Designing a nanobody against a DsrE family protein

How does a binder grip a surface that offers so few large side chains? Our site, on a DsrE family protein from Chloroflexota, is largely a helix face of glycine, alanine, serine and asparagine, flanked by loops with exposed backbone. Every structure and binding effect here is a computed estimate that experiments would have to confirm.

The target: MGQVMIHLSRGKEDVERATLAFVVANAGLTAGQDSTILLTLDAVWLATQGYTDGMQASDFAPLSNVISGFIANGGKVWVCGACAKPRAIDASHLIEGATMVGAVAAVEALVGGAQTLSF

The starting nanobody: QVQLVESGGGLVQAGGSLRLSCAASGFTGPVDIMGWYRQAPGKQRELVAAIVKNGKIRYADFVEGRFTISRGNAKNTVYLQMNSLSVEDTAVYYCATFDFPNILWVNVYWGQGTQVTVSS

In silico complex, binder last:
Amino acid sequence: MGQVMIHLSRGKEDVERATLAFVVANAGLTAGQDSTILLTLDAVWLATQGYTDGMQASDFAPLSNVISGFIANGGKVWVCGACAKPRAIDASHLIEGATMVGAVAAVEALVGGAQTLSF
Amino acid sequence: QVQLVESGGGLVQAGGSLRLSCAASGFTGPVDIMGWYRQAPGKQRELVAAIVKNGKIRYADFVEGRFTISRGNAKNTVYLQMNSLSVEDTAVYYCATFDFPNILWVNVYWGQGTQVTVSS
């Protein structure tokens, strides 16, 4: 069983990119792999309660539905703590299934063999 | 017409048990994922447990081994066995279905919810 890590650094400014990142992360689960999406910079907002309401790129499902499906499917949502802190986002603001992580966790996953794509 | 019907909620003493049931109708086949969510007053709706049609199960961390999700023999039926209940488990519990007709889309449906109240 392999590990996939999808990195996403864009949020509201590029809804299509954000949605595709979660779609690809979910495809990793469908392919039988462990799948994690790492949110950095403004993408950290996407894991906050209510933030994705109404966000939908043309021809994609609503982003909130894609994220919820990914989590229900066993996906992991990692939120960069160093990015969240300046944005006044703490763990209590996060949706269920999202976890604050530091850079060491991401590096350990990569050293441990996680394959990655960045969006 | 898609319809999700929850049952099994009620009032229970701390330390007690309840079993919730959900039947989903209006689907032509097995839904991809069925799950239980809960919402306490003033809090966000949060995942409790989910089961994928291939048998894979996910529990929220706060479950801590106390709850078990399982499928029933009837098509698109799931149960949530809740043991060792505490006051913090008091919430409205919702059944949800996720269905992926293609990789770009997910349909999400919610039941109307069943109240679980745990008294000390």

We number each chain sequentially, without an antibody scheme. In the binder's CDR3, Phe98 lies over target Ser68, Gly69 and Ala72, while Leu104, Trp105, Val106 and Val108 run along target Phe60, Ala61, Asn65 and Val66. From CDR2, Lys56 and Arg58 hydrogen-bond to target backbone at the helix's end. All changes are in the binder, each made on the best design so far.

Round 1. With p.Phe100Gln and p.Leu104Arg, the predicted interface is likely worse than the starting one. Phe100 only grazes target Asn26 and Gly69, while Leu104 rests against target Phe60 and shares a backbone hydrogen bond with Ala61. The variant cannot be placed reliably, but two polar replacements plausibly sacrifice hydrophobic contact. We keep the start.

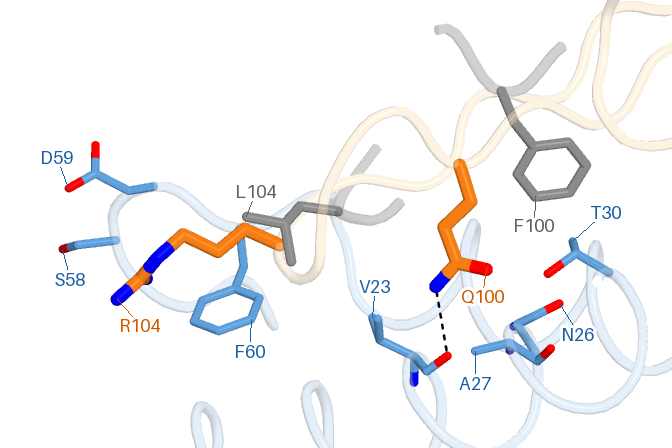
Here are p.Phe100Gln and p.Leu104Arg near target Asn26 and Phe60, with old side chains gray, new ones orange and target residues blue. Only one of the repeated predictions is pictured each time, with dashes for its possible hydrogen bonds; the text goes by what most predictions agree on, which may be fewer bonds.

Round 2. Predicted binding for p.Arg58Lys with p.Phe98Val seems far weaker than for the start. Arg58 hydrogen-bonds to the backbone of target Ile71 and Gly75, a span that lysine may struggle to bridge. Valine would also cover less helix than Phe98, though we have no dependable structure to check.

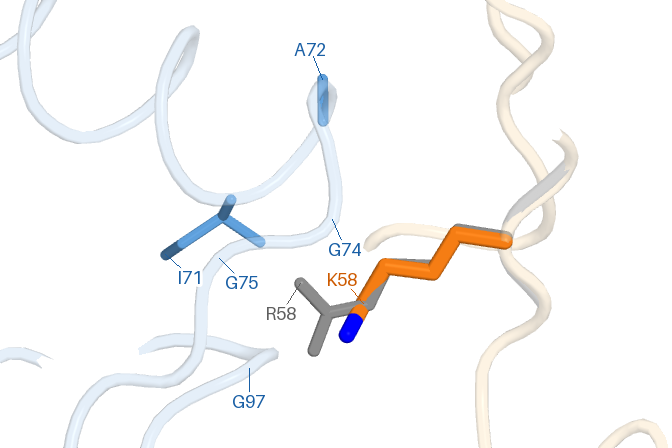
We see p.Arg58Lys on the earlier pose, beside target Ile71 and Gly75.

Round 3. Next come p.Phe98Tyr and p.Val106Pro, and the computed verdict is a large loss. Val106 normally touches target Asn65 and Val66. No clear binding position emerges, but proline restricts the backbone and could distort CDR3, arguably a harsher change than adding a hydroxyl to Phe98.

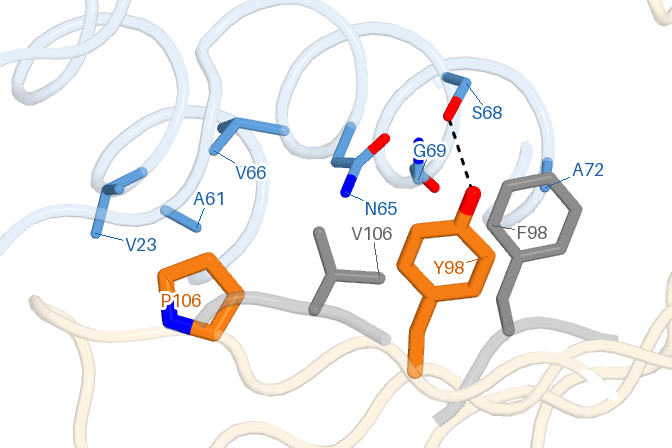
This shows p.Phe98Tyr and p.Val106Pro with target Asn65, Val66 and Ser68.

Round 4. With p.Arg58Tyr and p.Phe98Arg, modelled affinity probably sinks far below the start's. We give up the arginine that bonds to target backbone and put a charge where a ring covered target Gly69 and Ala72. Either could hurt, and the new geometry is uncertain.

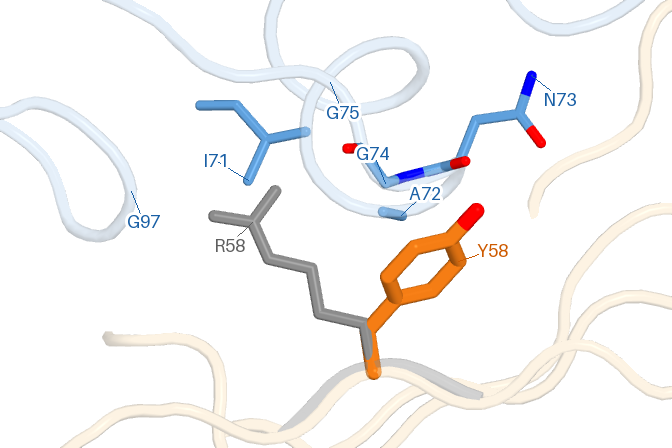
The earlier pose carries p.Arg58Tyr near target Ile71 and Gly75.

Round 5. What happens with p.Lys56Arg and p.Phe100Tyr is that predicted binding goes up sharply. Arg56 keeps the hydrogen bond to the backbone of target Asn73 and adds one to its side chain, as arginine's several donors allow. Tyr100 still only brushes the target, now including Phe70, and binder Arg58 loses its packing against target Ile71. We cannot divide the credit, and both changes carry forward.

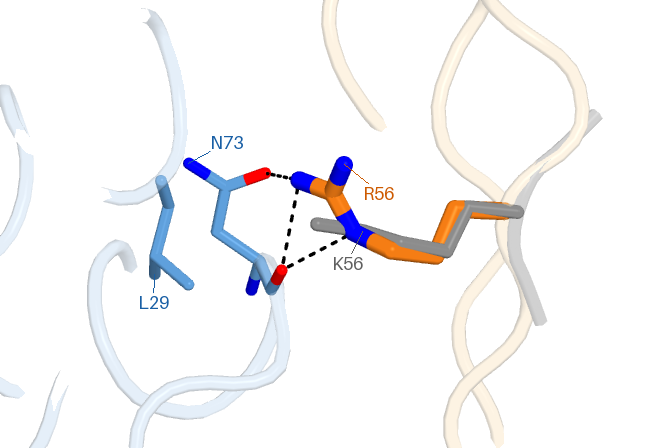
Here p.Lys56Arg appears with target Leu29 and Asn73.

Round 6. Under p.Arg56Lys and p.Val108Pro, expected affinity moves far below that of our new best design so far. Lysine presumably gives up the extra bond to target Asn73, while proline may bend the backbone where Val108 met target Asn65. Without a trustworthy structure, both ideas remain inferences.

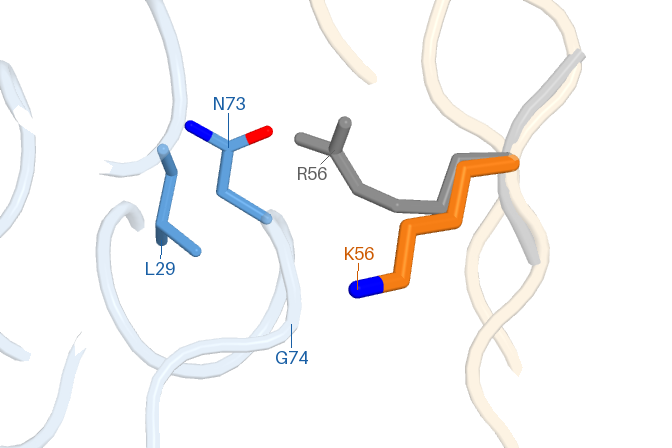
We see p.Arg56Lys on the earlier pose, near target Asn73.

Round 7. For p.Arg56Trp with p.Trp105Ile, the modelled interface is likely far worse than in the best design so far. Tryptophan is unlikely to reproduce both of Arg56's bonds to target Asn73, and isoleucine lacks the broad ring that Trp105 lays across target Asp59, Phe60 and Ala61. How this variant would sit is unresolved.

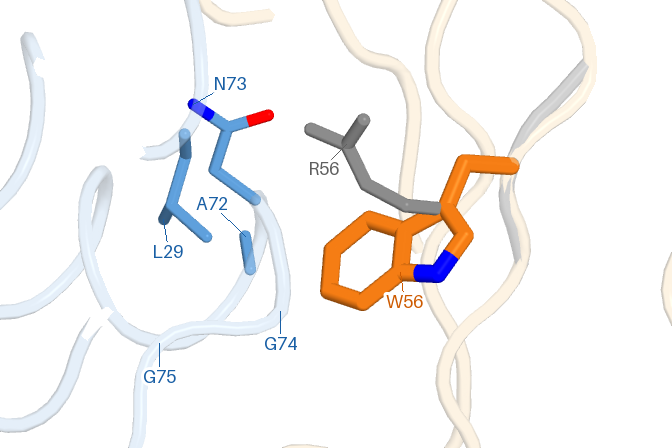
The earlier pose carries p.Arg56Trp beside target Leu29 and Asn73.

Round 8. Computed binding for p.Arg56Asn with p.Val106Gly seems much weaker. No convincing complex results, but asparagine may be too short to reach target Asn73. Glycine removes the side chain that met target Asn65 and Val66, and probably loosens the loop.

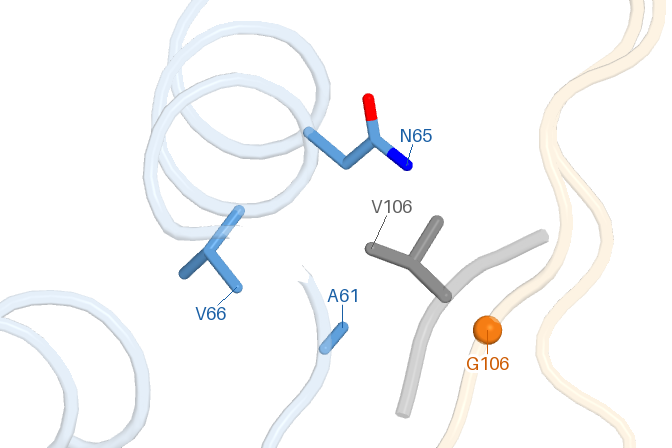
This shows p.Val106Gly on the earlier pose, with target Asn65 and Val66.

Round 9. For p.Val52Leu and p.Phe98Ser, the verdict is a large predicted loss. Val52, in CDR2, sits against target Asn73, where leucine might crowd it. Serine would leave much of the helix beneath Phe98 uncovered, although the model is too uncertain to show this.

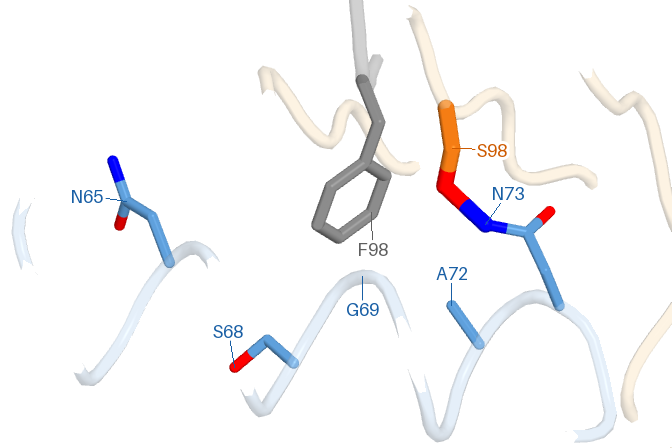
Here p.Phe98Ser faces target Ser68, Gly69 and Ala72.

Round 10. With p.Val52Thr and p.Val108Leu, predicted affinity probably rises above the best design so far. Thr52 touches target Asn73 more lightly than valine did, and Leu108 keeps the contact with target Asn65. The longer leucine may fit better, but the contacts do not really explain the gain. Both changes carry forward.

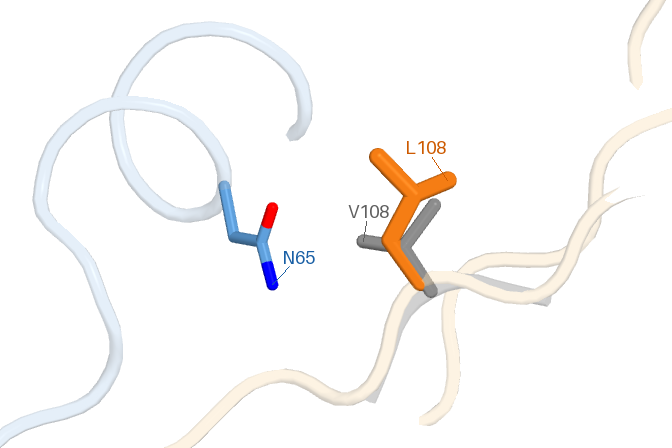
We see p.Val108Leu beside target Asn65.

Round 11. With p.Arg58Tyr and p.Phe98Glu, modelled binding goes down steeply from that updated design. Arg58 had been bonding to target Ile71 and Gly75 and leaning on Gly74. Tyrosine probably cannot do all that, and burying glutamate against the uncharged helix face should be costly. The variant has no reliable placement.

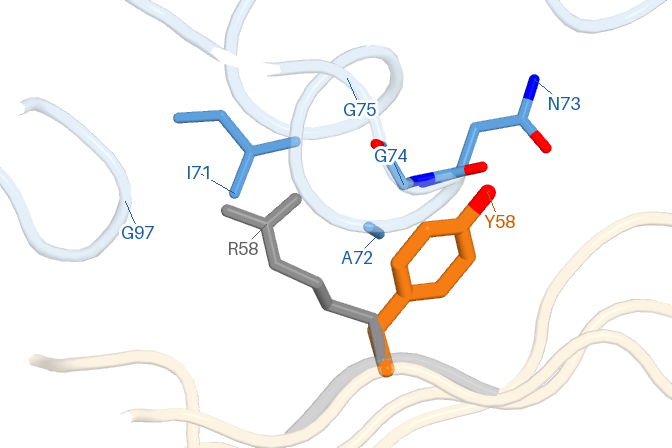
The earlier pose carries p.Arg58Tyr beside target Ile71, Gly74 and Gly75.

Round 12. Under p.Phe98Tyr and p.Leu108Ile, expected affinity moves downward. Yet Tyr98 retains the ring's helix contacts and adds a hydrogen bond to target Ser68, as does binder Tyr37, while Ile108 still meets target Asn65. Perhaps the new bonds do not repay the cost of shedding water, or isoleucine's branching fits less well. Extra hydrogen bonds do not guarantee improvement.

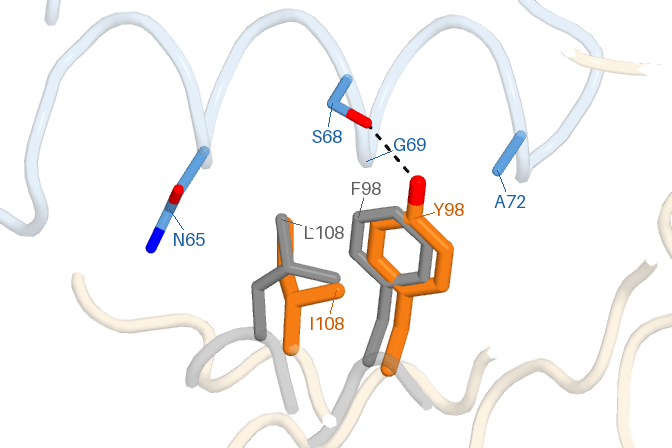
This shows p.Phe98Tyr and p.Leu108Ile with target Asn65 and Ser68.

Round 13. The predicted interface for p.Phe98Leu with p.Tyr100Phe is likely far worse than in the best design so far. Leucine is hydrophobic but lacks a flat face to lay over target Gly69, and Tyr100, lightly touching target Asn26, Gly69 and Phe70, loses its hydroxyl. The geometry is unclear, and either change may contribute.

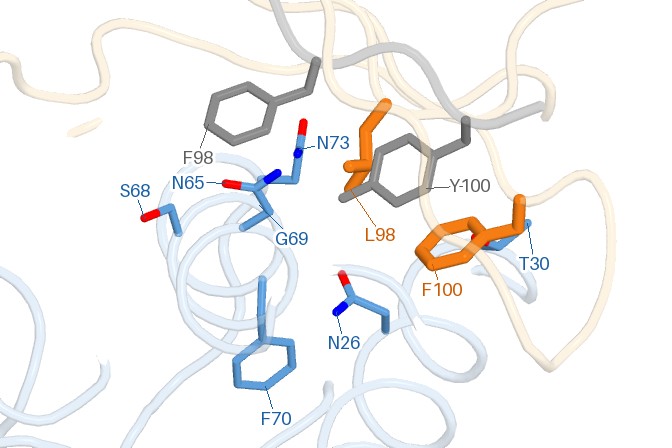
Here p.Phe98Leu and p.Tyr100Phe appear near target Asn26, Gly69 and Phe70.

Round 14. Modelled binding for p.Arg58Tyr with p.Phe98Val seems far weaker. Each change has appeared with other partners, with similar results. We get no credible complex, plausibly because the bonds to target Ile71 and Gly75 and the ring over the helix disappear together.

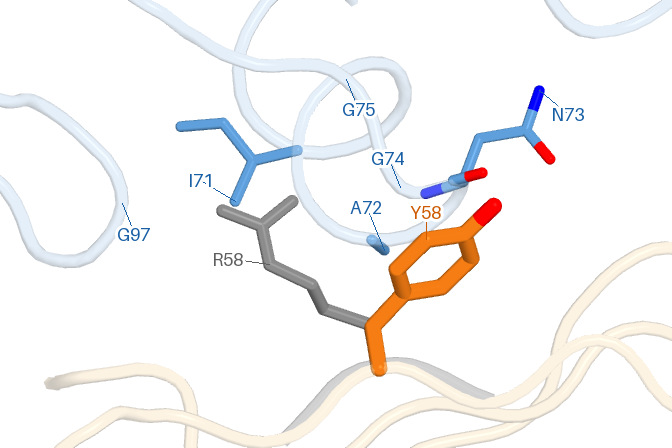
We see p.Arg58Tyr on the earlier pose, near target Ile71 and Gly75.

Round 15. For p.Arg56Lys and p.Trp105Tyr, the computed verdict is roughly neutral. Lys56 keeps only the backbone bond to target Asn73, and Tyr105 covers target Phe60 and Ala61 but loses Asp59. Binder Asp61 also comes near the like-charged target Glu96. Unless the changes offset each other, arginine's extra bond seems dispensable, which points toward proline as the trouble in round 6. We retain Arg56 and Trp105.

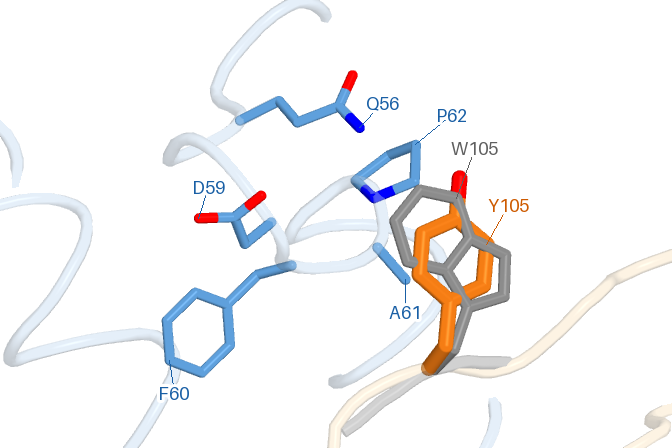
This shows p.Trp105Tyr beside target Asp59, Phe60 and Ala61.

Round 16. With p.Phe98Met and p.Val106Ala, predicted affinity probably falls far below the best design so far. Flexible methionine replaces the rigid ring over target Gly69, and alanine offers less surface to target Asn65 and Val66. Poorer packing is a reasonable guess, though no firm structure supports it.

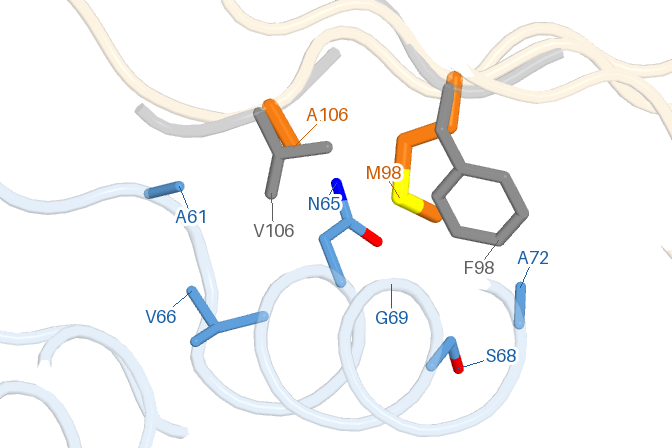
The earlier pose carries p.Phe98Met and p.Val106Ala near target Val66 and Gly69.

Round 17. What happens with p.Val106Leu and p.Leu108Gln is that expected binding drops sharply. Both original side chains touch target Asn65, and Val106 also reaches Val66. Leucine may be too bulky at the first position, or glutamine too polar at the second, but the arrangement remains uncertain.

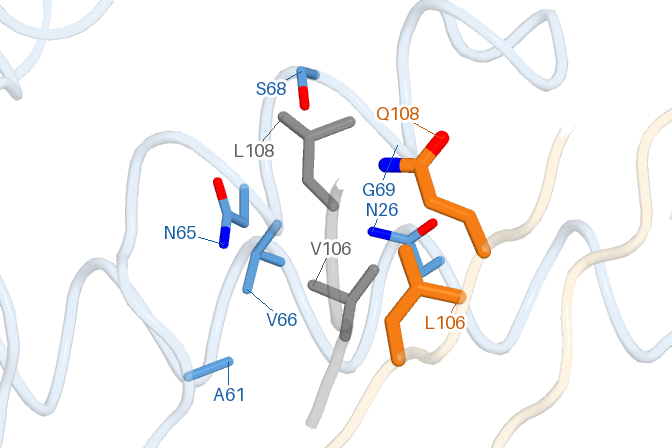
Here p.Val106Leu and p.Leu108Gln appear with target Asn65 and Val66.

The highest-ranked variant is therefore that of round 10, carrying p.Val52Thr, p.Lys56Arg, p.Phe100Tyr and p.Val108Leu. It is predicted to bind far better than the start, with moderate confidence in its modelled interface.

Its sequence: QVQLVESGGGLVQAGGSLRLSCAASGFTGPVDIMGWYRQAPGKQRELVAAITKNGRIRYADFVEGRFTISRGNAKNTVYLQMNSLSVEDTAVYYCATFDYPNILWVNLYWGQGTQVTVSS

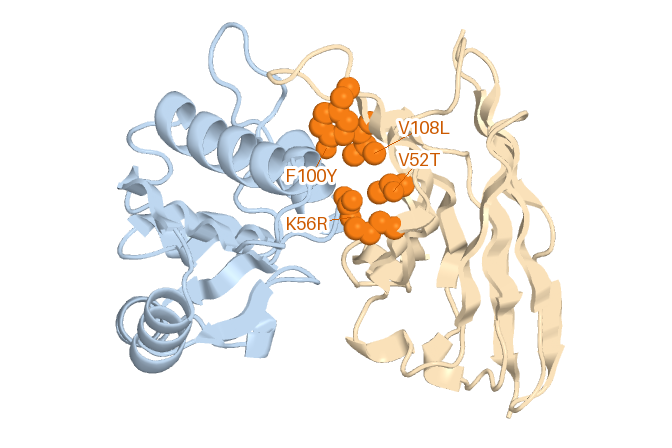
The whole final complex shows the target in pale blue and the binder in pale orange, with side chains that differ from the start as orange spheres.

So what does this target want? Since the changes came in pairs, preferences at single positions are inferences. The predictions favor phenylalanine at binder position 98, covering target Ser68, Gly69 and Ala72, and arginine at 58, bonding to backbone at the helix's end. Every variant replacing either ranks lower. They also favor a long hydrogen-bond donor, arginine or lysine, at binder position 56, facing target Asn73.

Along CDR3, they favor leucine at 104 and an aromatic ring at 105 against target Phe60, then valine at 106 and leucine at 108 against target Asn65. Binder Thr52 and Tyr100 belong to improving pairs, though both touch the target only lightly. The predictions argue against proline or glycine at the CDR3 contacts tested, against charge in place of hydrophobic packing, and most consistently against giving up the flat ring that covers the helix.